Interface mutations in a minibinder against an alpha/beta hydrolase-like protein

The target is a KANL3/Tex30 alpha/beta hydrolase-like domain-containing protein from Actinomycetota.

Target sequence: MRDASIVTSSPFTKRNRPAGLVLTPGASADRDHHTLVAIDEALTDLPVLRLTLGTNRVPSAVKKIVAASEAFAAELGVSLDRLAYGGRSFGGRSCSVAVAEGLPAAALVLLSYPLHPPGKPDNLRVEHFPDIAVPTLFVSGRKDPFGTPDEFGEHVPAVAGPTTVEWVDGNHAPKNDAPVIEHVSAFLGY

Starting binder sequence: MTDRELVARYDALSPEKRADATDVVLDVLGDKGISAAQFERAMRGPMSPEQHRALRKAVAIFE

Every structure and every verdict on binding below comes from a computed prediction, and none from a measurement.

1. The first round tests Val28Tyr in binder helix 2, and predicted affinity is essentially unchanged. Valine hydrogen-bonds to target Lys120 through its backbone, an interaction that tyrosine preserves. The ring also rests against that lysine, and binder Val24 picks up target Pro118, but the added contact brings no evident benefit. The starting design remains the running best.

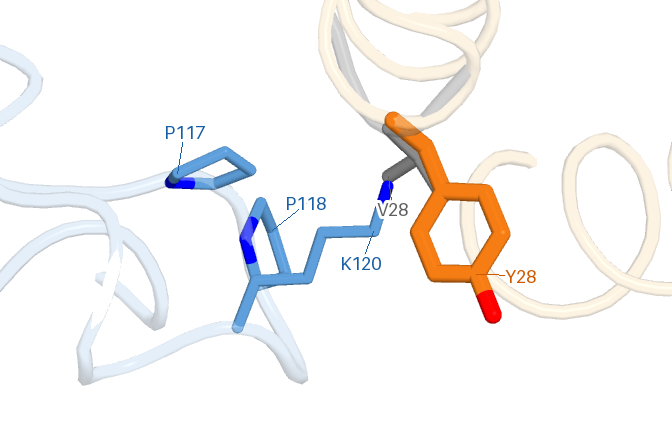
Val28Tyr beside target Pro117, Pro118 and Lys120, with the old side chain in gray, the new one in orange and target residues in blue. These views use one predicted model apiece and draw its polar contacts as dashes; the text counts only contacts that most of the models share.

2. With Glu16Arg, also in helix 2, predicted affinity increases. Glutamate lies against target His34 and hydrogen-bonds to its backbone, whereas arginine keeps the packing without the bond. Nearby, binder Ala19 and Asp23 gain backbone hydrogen bonds to target Ser28, and binder Asp20 meets target Ala173, while some packing and the bond from binder Val28 to target Lys120 disappear. The benefit may therefore lie in how the whole helix settles. Arg16 is carried forward.

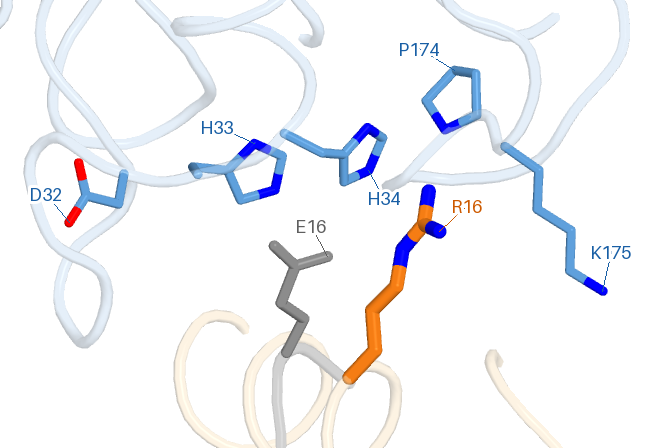
Glu16Arg near target His33, His34 and Lys175.

3. Asp23Thr causes a large decrease in predicted affinity. In the running best, this aspartate in the middle of helix 2 touches target Gly26 and hydrogen-bonds to the backbone of target Ala27, Ser28 and Ala29, as well as to the Ser28 side chain. A carboxylate is well suited to gathering several donors from one loop, which the shorter, neutral threonine probably cannot do. The variant cannot be placed reliably on the target and is dropped.

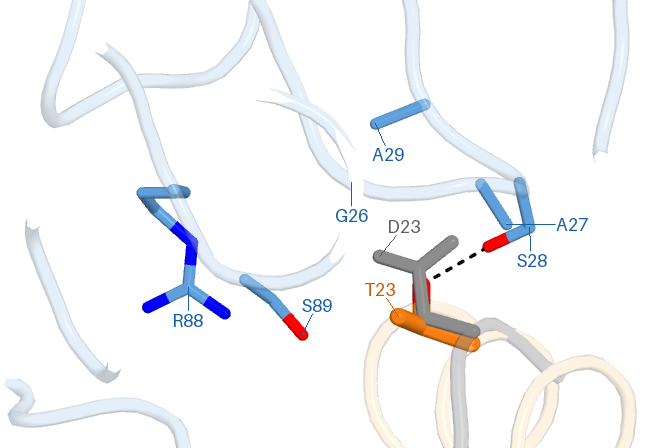
Asp23Thr with the target loop from Gly26 to Ala29 and target Arg88.

4. Predicted affinity decreases sharply for Asp23Gln+Phe62Tyr. The pair alters both the loop-binding aspartate and a helix 4 ring that sits against target Asn171 and Ala173. No trustworthy arrangement of the complex emerges, so the new contacts are unknown. Round 3 makes the missing carboxylate the likelier cause, although the two effects cannot be separated. Neither mutation is kept.

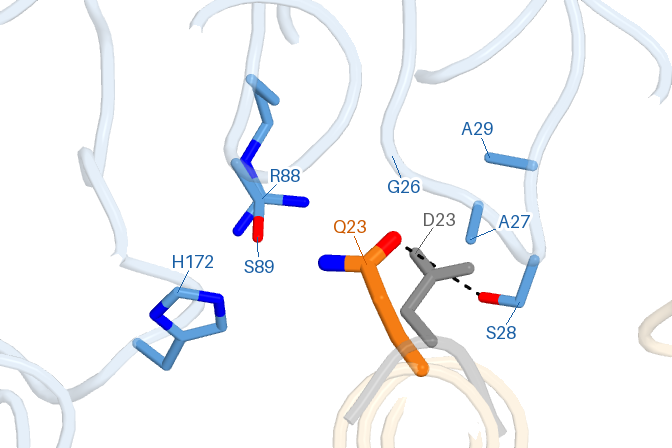
Asp23Gln among target Gly26 to Ala29, Arg88 and His172.

5. Arg16Lys decreases predicted affinity. Arginine leans on target His34, but lysine finds no lasting partner. Since both are positive, charge alone does not seem to explain the preference at this position, and arginine's greater reach and flat guanidinium group may fit the histidine better. The running best retains Arg16.

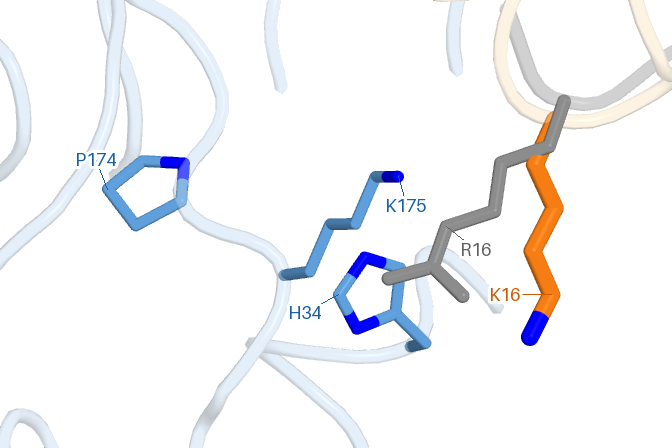
Arg16Lys alongside target His34, Pro174 and Lys175.

6. His52Phe, in helix 4, leaves predicted affinity about where it was. Neither ring engages the target consistently, which fits an indifference to polarity at a position outside the interface. The mutation is not adopted.

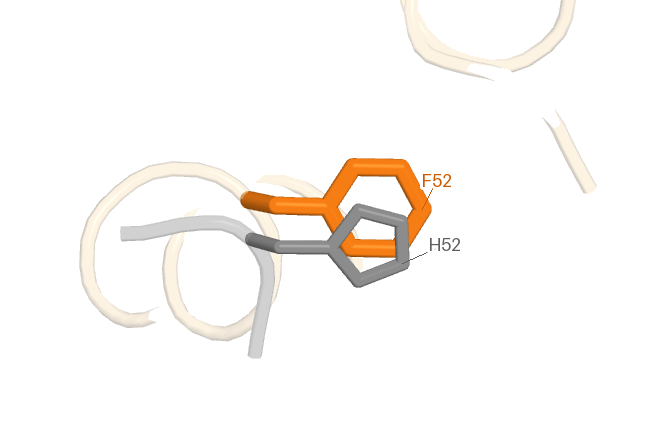
His52Phe, with no target residue near enough to be drawn.

7. Thr22Met+Arg53Asp brings a large increase in predicted affinity. At position 22 in helix 2, methionine contacts target Ser28, as threonine did. At position 53 in helix 4, neither arginine nor aspartate has a stable partner on the target. These contacts do not explain the gain. Flexible methionine might fit the loop more closely, or the charge reversal might favor approach to a site rich in lysine and arginine, but this round cannot assign the credit. Both mutations enter the running best.

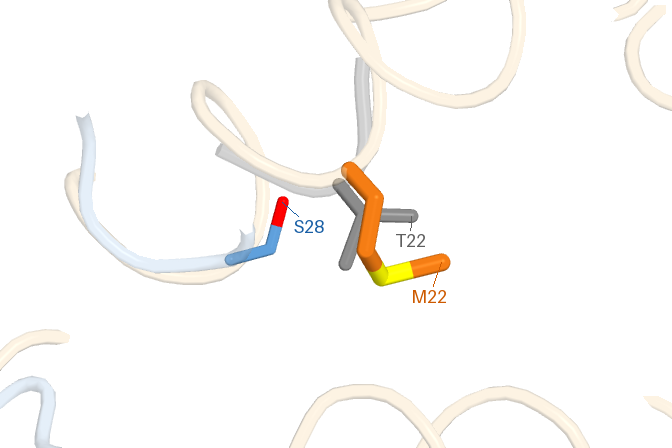
Thr22Met next to target Ser28.

8. Asp23Tyr decreases predicted affinity steeply. In the running best, Asp23 forms a salt bridge with target Arg88 in addition to its hydrogen bonds with target Ser28 and Ala29. Tyrosine removes the charge and is probably too bulky for this snug polar site, and the modelled complex is too uncertain to interpret. Aspartate stays.

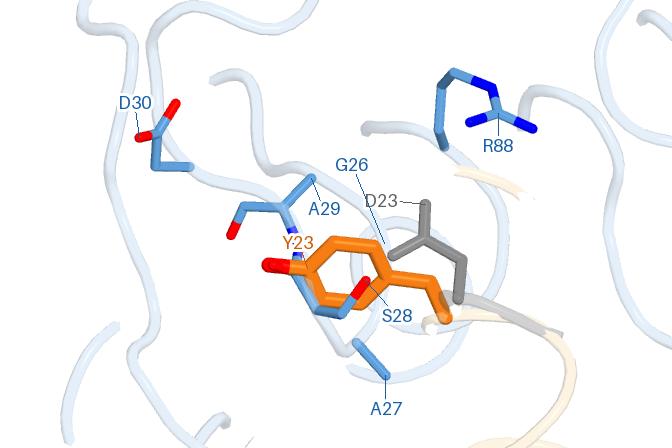
Asp23Tyr laid onto the earlier design's pose, with target Gly26 to Asp30 and Arg88.

9. When Val24Thr is introduced into helix 2, predicted affinity decreases. Both side chains sit against target Phe146, and binder Asp23 even gains some contact with target Ser28. Threonine has nearly the shape of valine but exchanges a methyl for a hydroxyl, so the likely penalty is a polar group facing a hydrophobic ring. Val24 is retained.

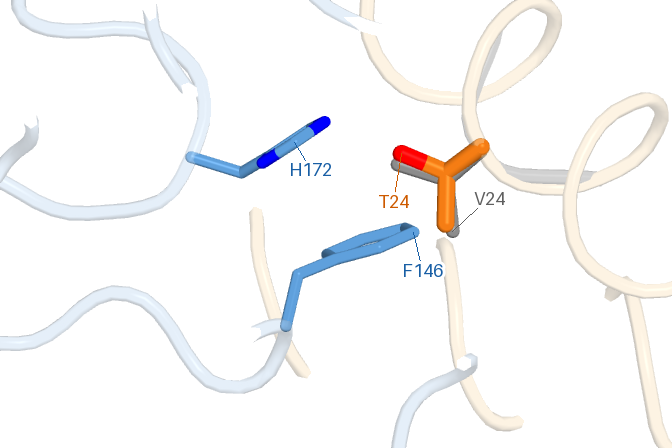
Val24Thr with target Phe146 and His172.

10. Lys57Trp+Phe62Ser, both in helix 4, makes little difference to predicted affinity. Lysine touches target Pro118 and hydrogen-bonds to its backbone, while tryptophan gives up the bond and spreads over Pro118 and Gly119. Serine loses the phenylalanine's contacts with target Asn171 and Ala173, and binder Leu26 gains packing and a backbone hydrogen bond with target Asn56. Gains and losses may cancel, or both positions may matter little. The running best is unchanged.

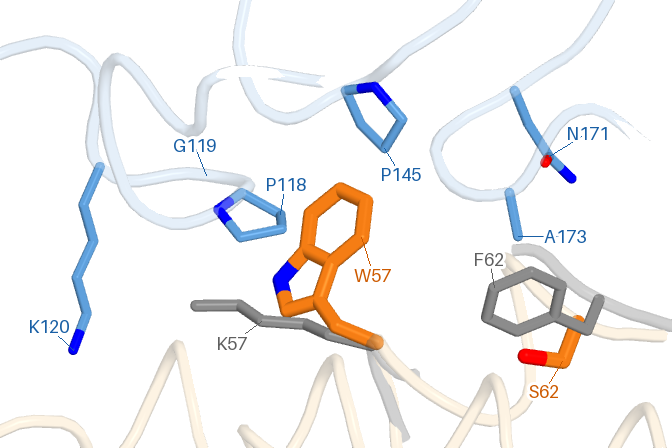
Lys57Trp+Phe62Ser near target Pro118, Gly119, Asn171 and Ala173.

11. Predicted affinity increases greatly with Lys32Tyr in helix 2. Lysine only grazes target Arg57, whereas tyrosine hydrogen-bonds to target Lys120. Binder Val24 also reaches target His172, and binder Leu26 gains packing and a backbone hydrogen bond with target Asn56, although binder Asp27 parts from target Phe146. The new bond, the removal of a positive charge near basic residues and an adjusted seating of the helix could all contribute. This variant becomes the running best.

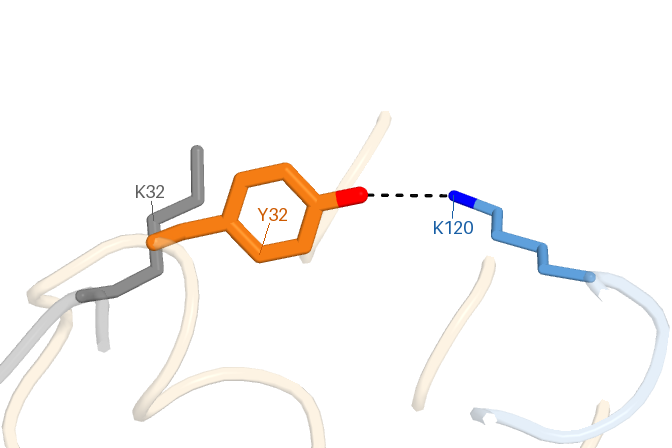
Lys32Tyr and target Lys120, with the old binder laid onto the new pose.

12. Tyr32Trp produces a large decrease in predicted affinity. Tryptophan loses the bond to target Lys120 and holds no other contact. Binder Ala19 also loses its backbone bond to target Ser28, binder Val24 and Asp27 separate from target His172 and Phe90, respectively, and binder Lys57 comes close to the similarly charged target Lys120. An aromatic ring alone appears insufficient, and the larger indole may unsettle the helix. Tyr32 is kept.

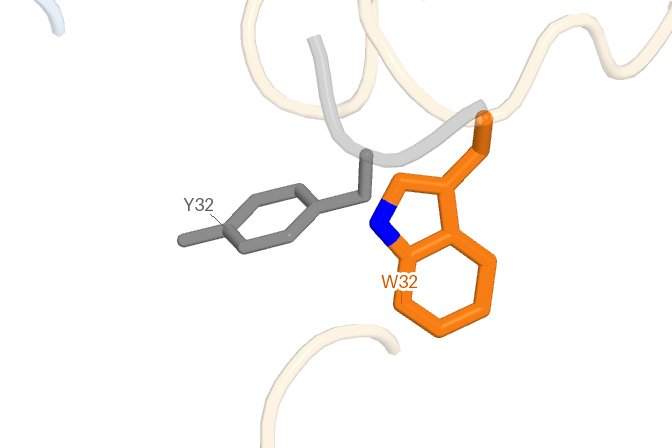
Tyr32Trp, with the old binder laid onto the new pose and no target residue close enough to show.

13. For Met22Ile, predicted affinity decreases substantially. Isoleucine still touches target Ser28, but binder Asp23 loses its hydrogen bond to the backbone of target Ala29, and binder Asp27 loses both its contact with target Phe90 and its salt bridge to target Arg93. Like the original threonine, isoleucine branches at the beta carbon, which is less favorable in a helix and may hinder close approach to the loop. This suggests a role for methionine in round 7 without excluding one for Asp53. Met22 remains.

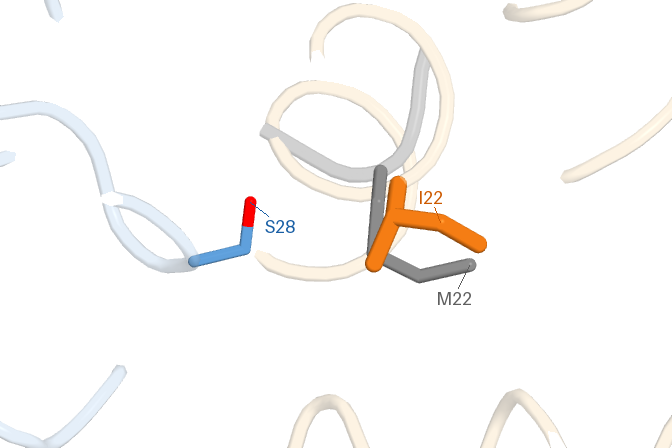
Met22Ile beside target Ser28.

14. Predicted affinity holds roughly steady with Lys57His. Histidine lies against target Pro118 and Gly119 but lacks lysine's hydrogen bond to the Pro118 backbone. Target Lys120 changes partners, forming a salt bridge with binder Asp53 and releasing binder Tyr32. Either the bridge compensates, or tyrosine's value extends beyond that hydrogen bond. The running best keeps Lys57.

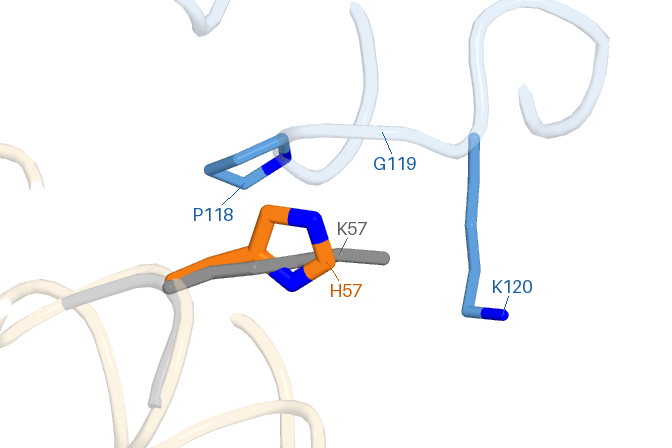
Lys57His with target Pro118, Gly119 and Lys120.

15. Leu26Met, in helix 2, has no appreciable effect on predicted affinity. Methionine reproduces leucine's packing against target Ala27, Ser28 and Asn56, along with the backbone hydrogen bond to Asn56. Binder Ala19 loses its backbone bond to target Ser28 at little apparent cost. Either hydrophobic side chain seems to serve, and Leu26 is left in place.

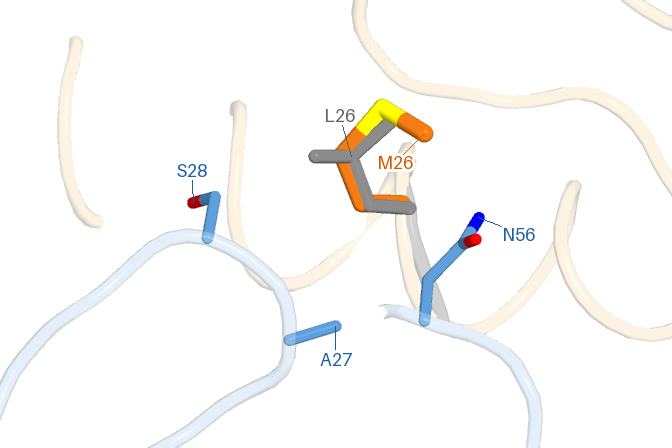
Leu26Met among target Ala27, Ser28 and Asn56.

The best design overall is that of round 11, which carries Glu16Arg+Thr22Met+Lys32Tyr+Arg53Asp. Its predicted affinity is far higher than that of the start, and its interface is modelled with confidence.

Final binder sequence: MTDRELVARYDALSPRKRADAMDVVLDVLGDYGISAAQFERAMRGPMSPEQHDALRKAVAIFE

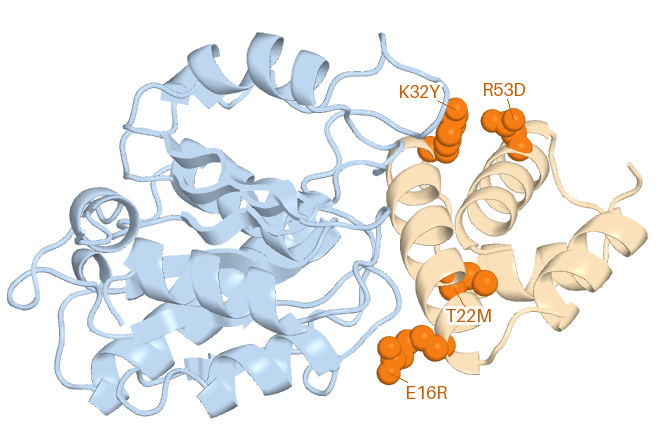
The whole final complex, with the target in pale blue, the binder in pale orange and the side chains that differ from the start as orange spheres.

The predictions favor an interface carried mainly by binder helix 2. At its center is Asp23, whose short, acidic side chain engages the target's Gly26 to Ala29 loop and Arg88. Around it, they favor arginine at position 16 against target His34, unbranched methionine at 22 against target Ser28, nonpolar valine at 24 against target Phe146 and His172, and tyrosine at 32 near target Lys120. Position 26 accepts leucine or methionine. Binder Asp27 and Asp31 pair with target Arg93 and Arg125, and binder Ile61 rests on target Pro145 and Asn171, although no mutation tests these positions directly. Helix 4 appears more tolerant at positions 52 and 57, and possibly at 62, which changes only alongside another mutation.

The predictions argue against replacing Asp23, and against a beta-branched residue at 22, a polar group at 24, lysine in place of Arg16, and lysine or tryptophan at 32. Extra contact alone does not reliably increase predicted affinity, and the favored side chains appear to be those that keep helix 2 seated with its central hydrogen bonds and salt bridges intact.